Designing a minibinder against the head vertex initiation protein

Target, Membrane-associated initiation of head vertex (possibly a single domain): MKITTEQALIDKGREILESHLEDIQRTPGYLGWRIQEAVDFLPRKNKEIEVRSLFLLVKVDGDAIYKDVASHIEQIEEKAYKEFADLVVEHNIEGKVNIFILMDFEES

Starting binder, 82 residues: MKTEAERIRERLERFFPIIQRIKRVLYRGGPDAPERIVEAIREILEMESPGVDDDVAHALRLVKVLAEDPEFYEEVRRRVLQ

Predicted structure:
Amino acid sequence: MKITTEQALIDKGREILESHLEDIQRTPGYLGWRIQEAVDFLPRKNKEIEVRSLFLLVKVDGDAIYKDVASHIEQIEEKAYKEFADLVVEHNIEGKVNIFILMDFEES
Amino acid sequence: MKTEAERIRERLERFFPIIQRIKRVLYRGGPDAPERIVEAIREILEMESPGVDDDVAHALRLVKVLAEDPEFYEEVRRRVLQ
């Protein structure tokens, strides 16, 4: 099995996101969460650039007040992103992996 | 002169607020959403750091996931990459 620095950063990014789940569960209108990894390719100079994104998707009641949900989620994401940025600098693996926290309002 | 680590950190710190702006545009919608998102992603392209193309790829993936609208996504992608 081949272990790369990129995979280690994915694993750490997932750990960072998971470390905030207690606060995520306090989101107004909170209904659930999932973490989804996406791989994407961007054409550049006749080559495709491969990137990996981790998305923490927070399901929220469609009747919840957008401003309250967004304020709560953005505060958590900022903390997580700062922790993640420290790891990117430490591992010197800029650009290949990133993390995001998204809101997904439930349709009524 | 900035060290490589300082350049990486600055790029990451500039990326976050741009992403929050893209997310707000996508959550809000409206007829000017494609133009505002393209403008925001072009701000990423103007940074002075290795990894800018990777950042653009992450931002486009974010648009794809949130918009859930292939035609909208392809319009944004085309305008960013032209």

The site combined a sheet, bearing target Leu42, Val51, Phe55, Phe100 and Leu102, with a helical face bearing target Tyr81 and several acidic side chains. Binder helix 1 lay mainly along the helical face, and helix 3 across the sheet. All structures and binding effects here are model predictions, so experiments might show something different.

Each round altered the working design, meaning the best so far. Residues belong to the binder unless marked as the target's.

1. Status of F16D+K23Q+L81M: predicted affinity fell far below that of the starting design. Phe16 had rested against target Tyr81, Lys23 had paired with target Glu77, and Leu81 had touched target Leu42. The variant could not be placed reliably, but aspartate beside target Glu77 and Glu78 plausibly replaced packing with repulsion.

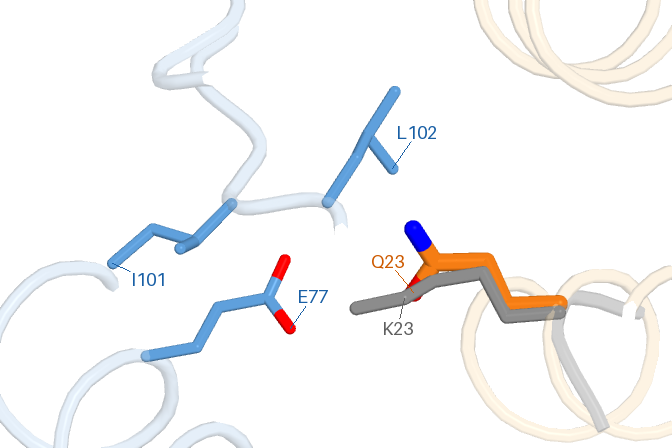
K23Q on the earlier pose near target Glu77 and Leu102, with the old side chain gray, the new one orange and target residues blue. In every panel, a dashed line is a polar contact in that particular model; the text counts only contacts that most of the models share.

2. I8M+R9Q+D53F, when placed in the working design, shifted predicted binding very unfavorably. Ile8 had touched target Glu94, while Arg9 and Asp53 had formed salt bridges with target Asp86 and Arg44, respectively. No dependable complex emerged, possibly because both charge pairs were removed at once.

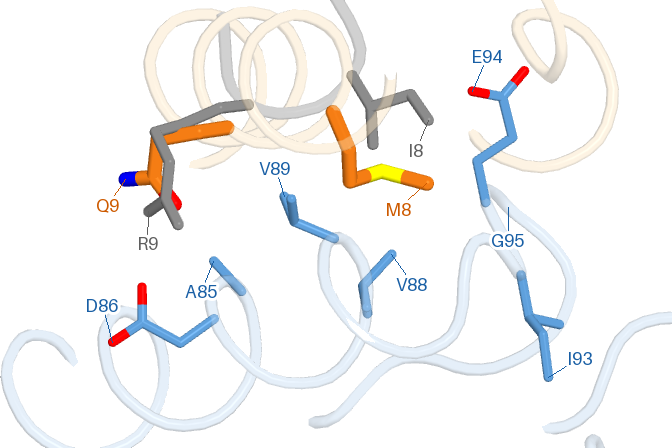
I8M+R9Q on the earlier pose, near target Asp86, Val89 and Glu94.

3. Against the target, the Y27H+P50A+D54N form was predicted to perform on a par with the working design, and was not kept. His27 still touched target Tyr66 but lost tyrosine's packing and backbone hydrogen bond with target Met103. Asn54 gave up the salt bridge to target Lys96, and position 50 stayed peripheral. The lost contacts therefore seemed dispensable here.

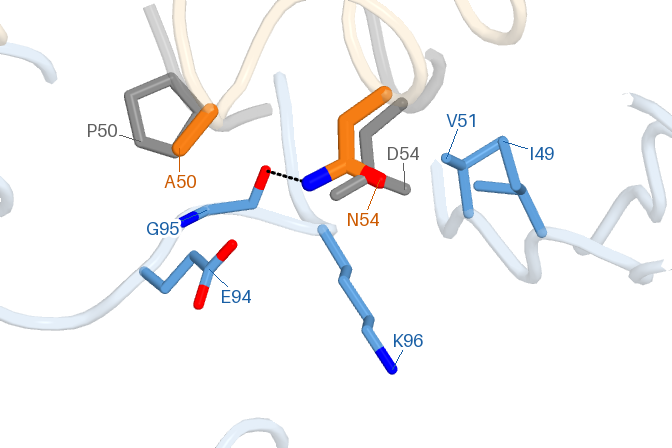
D54N+P50A near target Val51, Glu94 and Lys96.

4. The computed verdict on L12F+K23L was a large loss. Leu12 had nestled among target Tyr81, Ala85 and Val88, where a ring may have been too bulky. Leucine at 23 could not reproduce lysine's bonds to target Glu77 and the backbone of target Ile101. Without a trustworthy structure, both explanations remained conjecture.

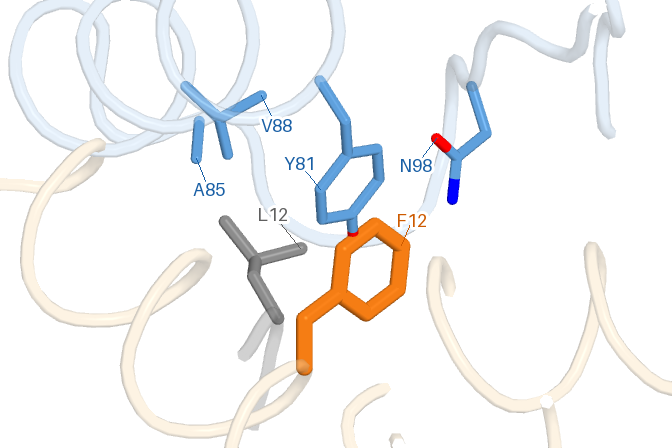
L12F on the earlier pose, near target Tyr81, Ala85 and Val88.

5. Per the model, F16H+H58N probably lowered affinity a great deal. His16 still met target Tyr81 and hydrogen-bonded to target Glu78. Asn58 kept a hydrogen bond to target Ser53 but lost histidine's packing against target Val97, Asn98 and Phe100. Polar bonds apparently could not make up for reduced surface coverage.

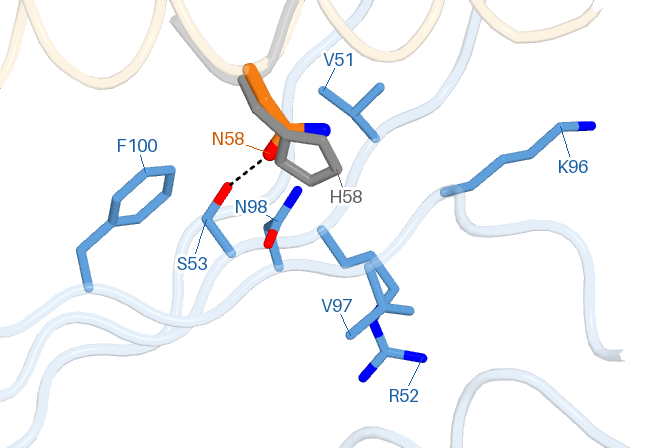
H58N near target Val51, Ser53 and Phe100.

6. L45G+D55F versus the working design: stronger predicted binding. Asp55 had only grazed target Gly95, whereas the new phenylalanine lay against target Glu94 and Gly95, and Ser49 gained a hydrogen bond to that glutamate. Replacing a negative charge with a ring beside an acidic loop plausibly helped. Position 45 made no lasting target contact, although an indirect effect remained possible. Both changes were carried forward.

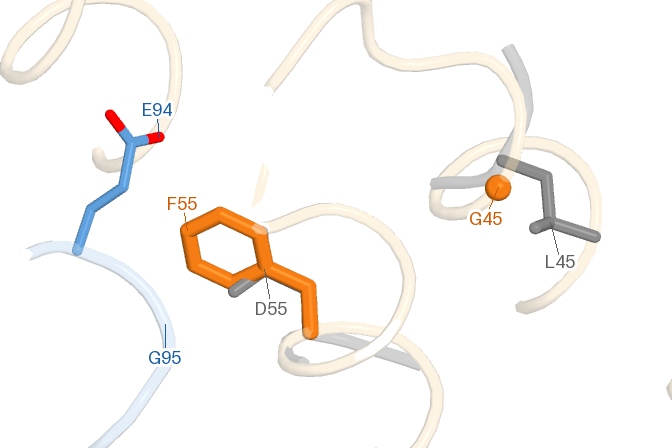
D55F+L45G with target Glu94 and Gly95.

7. Status of D53E+D54K: predicted affinity stayed about level, and the working design stood. The salt bridges to target Arg44 and Lys96 disappeared, while both new side chains touched target Ile49. As in round 3, the charge at 54 seemed to matter little, even when reversed.

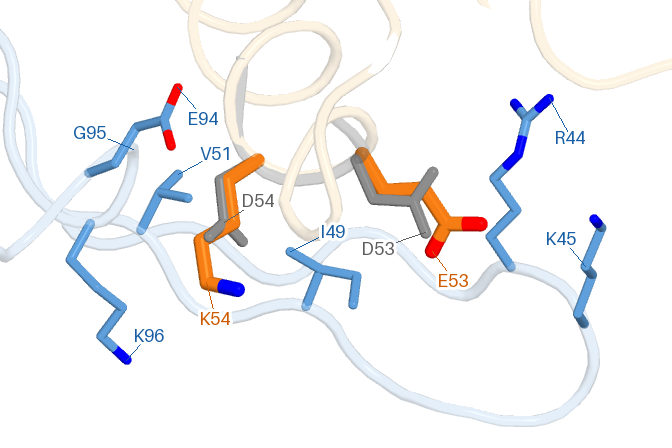
D54K+D53E near target Arg44, Ile49 and Lys96.

8. R11K+L12E, when introduced, shifted modelled binding sharply for the worse. Lys11 preserved the salt bridge to target Glu94. Glu12 hydrogen-bonded to target Tyr81 but lost leucine's contact with target Val88. The likelier cost was pressing a carboxylate, which prefers water, against a largely nonpolar patch.

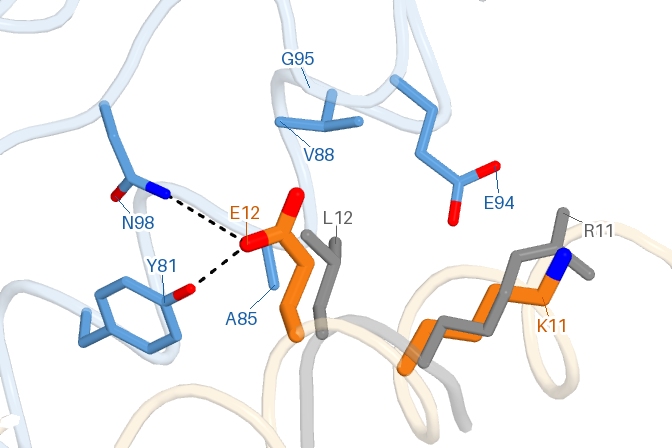
L12E+R11K near target Tyr81, Val88 and Glu94.

9. The D53E+D54K+H58I form was predicted to perform worse than the working design. Since the first two changes had been neutral together in round 7, this pointed to H58I. Isoleucine touched target Val51, Asn98 and Phe100, but lost target Arg52, Ser53 and Val97 along with histidine's hydrogen bonds. A branched side chain may have fitted this stretch of sheet less well than a flat ring.

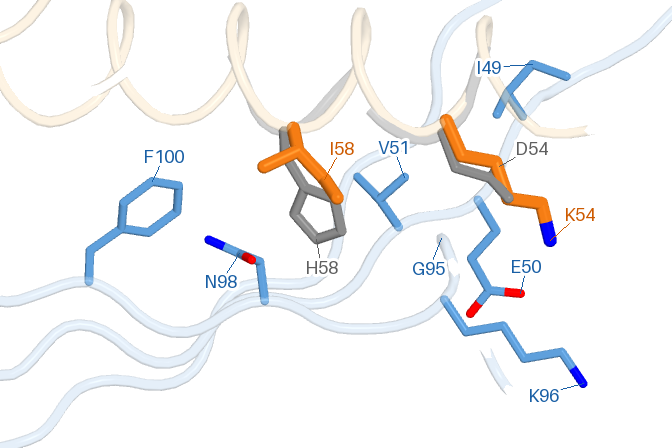
H58I+D54K near target Val51, Lys96 and Phe100.

10. For H58W+L62F+R77M, the computed verdict was a heavy loss. Trp58 spread across target Gly95 to Asn98, Phe62 added target Phe55, and Met77 lost a marginal contact with target Pro43. These contacts did not readily explain the drop. Two larger rings may have crowded helix 3, where Arg61 lost its packing against target Phe55.

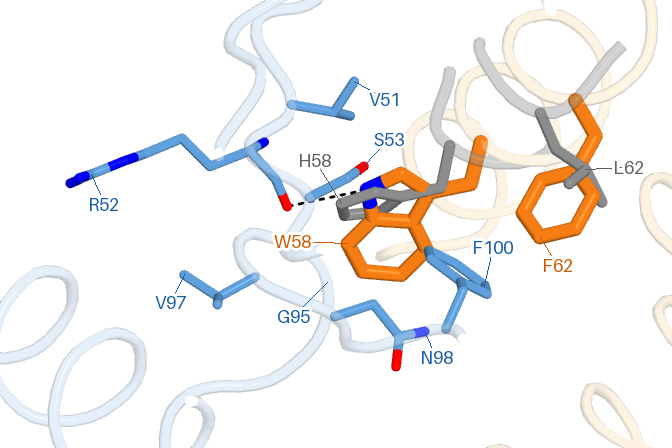
H58W+L62F near target Val51, Val97 and Phe100.

11. According to the model, A57P+L62K probably cut affinity severely. Pro57 kept alanine's contacts with target Leu42 and Val51, and Lys62 gained a salt bridge to target Glu77, but Tyr27 lost its hold on target Met103. Proline may have strained helix 3, and lysine brought a charge onto nonpolar target Phe100 and Leu102.

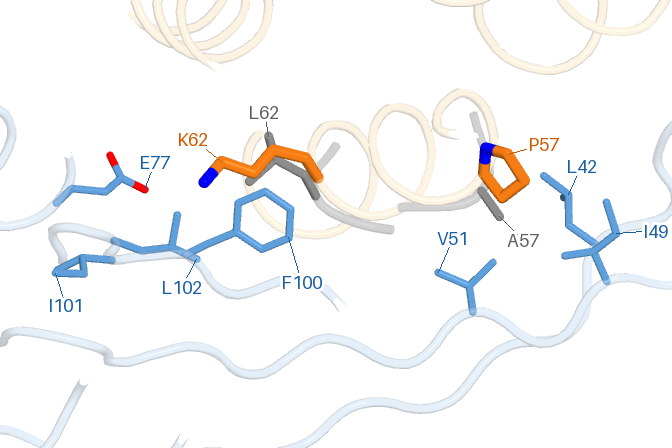
A57P+L62K near target Leu42, Glu77 and Phe100.

12. A57L+H58F+L62I versus the working design: stronger, as modelled. Leu57 extended alanine's reach to target Phe41 and Ile49. Phe58 gave up histidine's hydrogen bonds but covered target Val51, Ser53, Gly95 to Asn98, and Phe100. Ile62 added target Phe55 to leucine's contacts. Fuller nonpolar packing on the sheet probably explained the gain, though no single change could be credited. All three were carried forward.

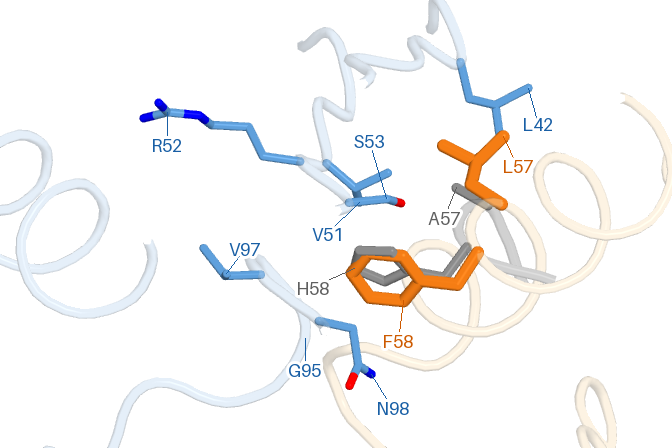
H58F+A57L near target Leu42, Val51 and Val97.

13. Status of K23R+F55W+L57M: predicted affinity was greatly diminished, with no reliable binding geometry. Lys23 had bridged to target Glu77, binder Phe55 had leaned on target Glu94, and Leu57 had fitted between target Leu42 and Ile49. Each change preserved chemical class, so shape may have been the problem.

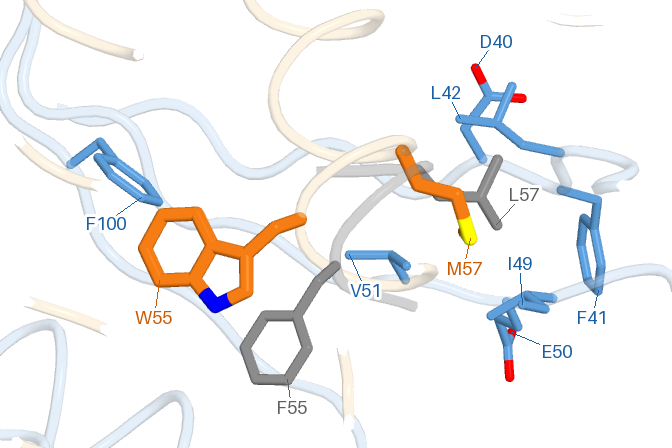
L57M+F55W near target Leu42, Ile49 and Val51.

14. F15Y+R24E+I62P, placed in the working design, moved predicted binding steeply downward. Tyr15 lost contact with target Phe100, and Glu24 exchanged a salt bridge to target Glu74 for contact with target Tyr66. Pro62 no longer reached target Phe55 or Leu102 and may also have distorted its helix.

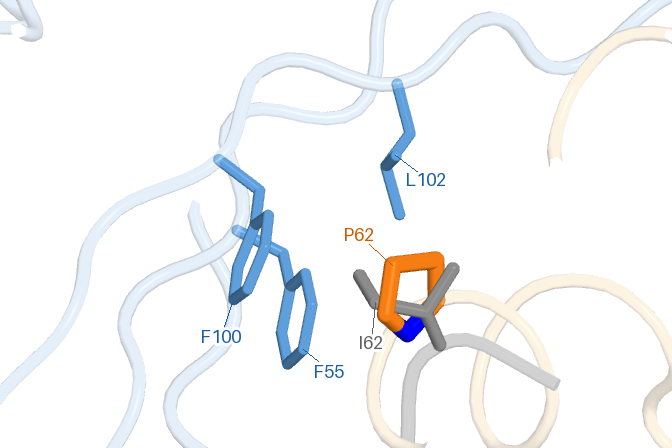
I62P near target Phe55, Phe100 and Leu102.

15. Against the target, the E4Y+R11Q+L57A form performed worse than the working design in the prediction. Tyr4 settled against target Asn92, but Gln11 lost the salt bridge to target Glu94, and Ala57 fell short of target Phe41 and Ile49. This fitted a useful role for Leu57 without isolating it.

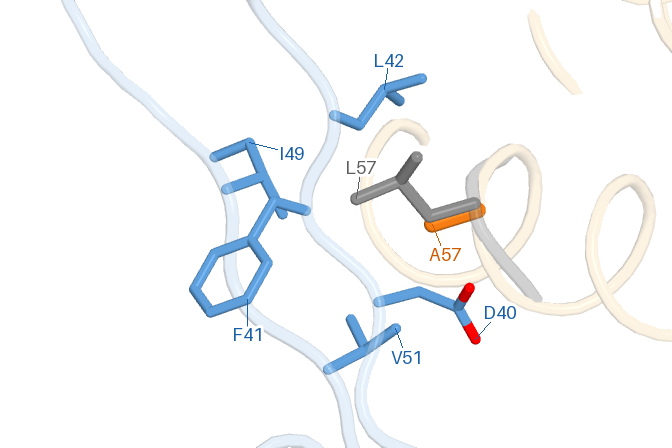
L57A near target Phe41, Leu42 and Ile49.

16. The modelled verdict on R9F+F58Y was a large loss, and the variant had no dependable placement. Phe9 could not replace arginine's salt bridge to target Asp86. Tyr58 added a hydroxyl that may have found no room where phenylalanine had packed among target Val51, Val97 and Phe100.

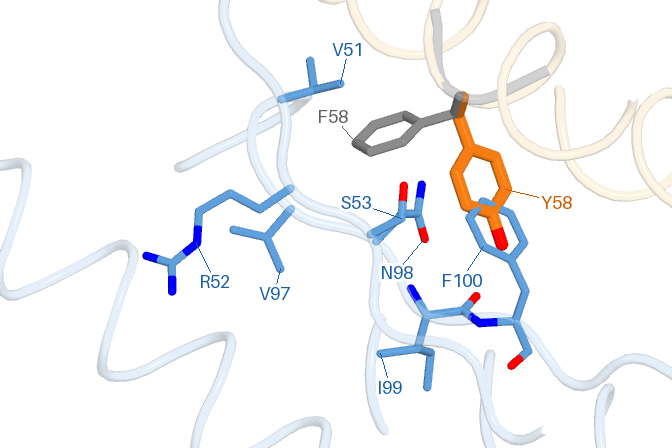
F58Y on the earlier pose, near target Val51, Val97 and Phe100.

17. Per the model, I8F+P70E probably lowered affinity. Phe8 traded target Val89 for target Val88 and Gly95, while position 70 stayed off the interface. Leu12 lost target Val88, and both the Arg11 salt bridge and binder Phe55's packing at target Glu94 disappeared. The larger ring may have displaced its neighbours.

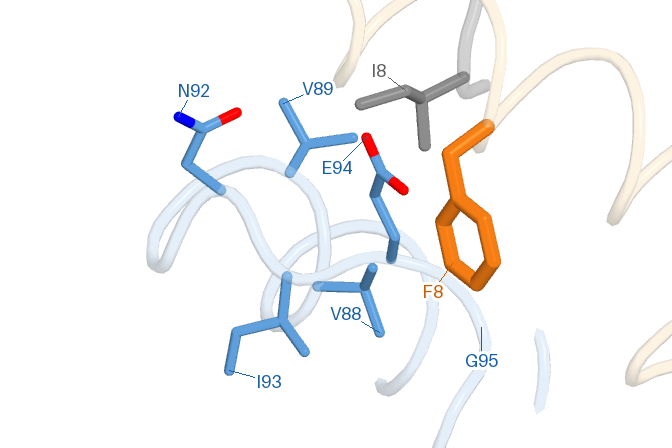
I8F near target Val88, Glu94 and Gly95.

18. R9S+P50V+I62T versus the working design: far weaker predicted binding, with no credible complex to inspect. Pro50 had been marginal, so the likelier causes were losing the Arg9 pairing with target Asp86 and putting a smaller, polar threonine against target Phe55, Phe100 and Leu102.

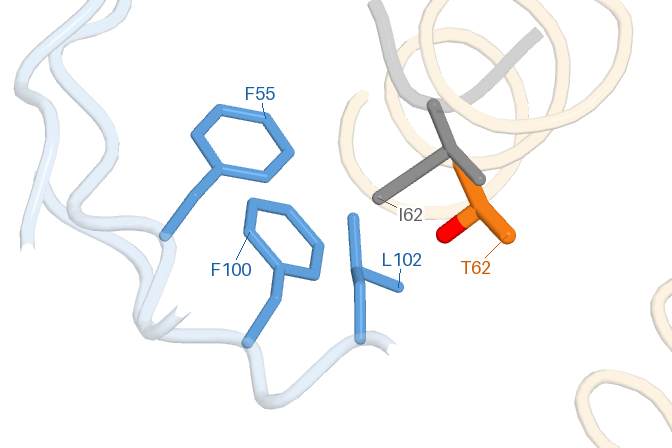
I62T near target Phe55, Phe100 and Leu102.

19. Status of R11Y+F15Y+K23Y: predicted affinity dropped far below that of the working design. Arg11 and Lys23 had paired with target Glu94 and Glu77, and Phe15 had touched target Phe100. The new contacts were too uncertain to read, but tyrosine could supply neither positive charge, which may have contributed.

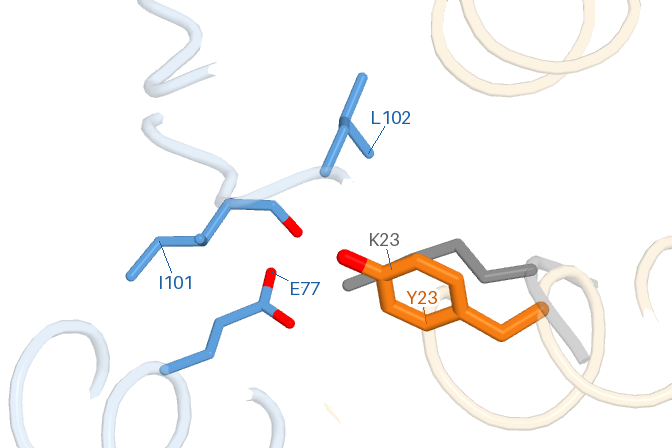
K23Y on the earlier pose, near target Glu77, Ile101 and Leu102.

The best design by prediction combined L45G+D55F from round 6 with A57L+H58F+L62I from round 12: MKTEAERIRERLERFFPIIQRIKRVLYRGGPDAPERIVEAIREIGEMESPGVDDFVLFALRIVKVLAEDPEFYEEVRRRVLQ

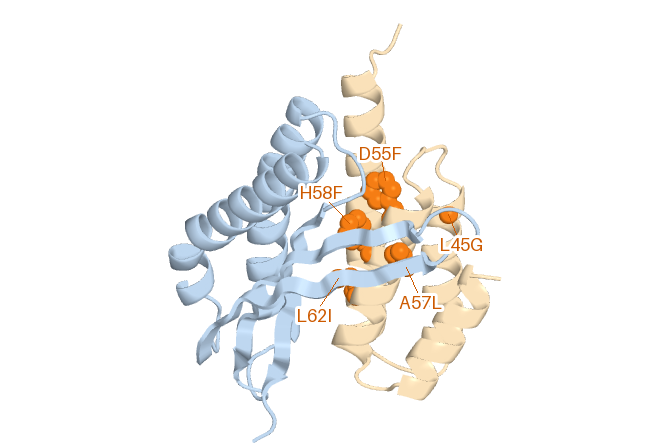
The final complex, with the target pale blue, the binder pale orange and side chains that differ from the start as orange spheres.

For this target, the predictions favored a closely fitted nonpolar face on helix 3. That meant leucine at 57 reaching target Phe41 and Ile49, phenylalanine at 58 over the sheet, and an aliphatic residue at 62 against target Phe55, Phe100 and Leu102. Phenylalanine at binder position 55 suited the loop around target Glu94. These preferences were inferred mostly from grouped changes.

On helix 1, the predictions favored keeping nonpolar Ile8, Leu12, Phe15 and Phe16, with positive Arg9, Arg11, Lys23 and Arg24 facing target Asp86, Glu94, Glu77 and Glu74, respectively. Positions 27, 50, 53 and 54 tolerated some substitution. The predictions argued against charged or polar residues at 12, 16 and 62, proline within helix 3, bulky rings at 8 or 12, and anything larger than phenylalanine at 55 or 58.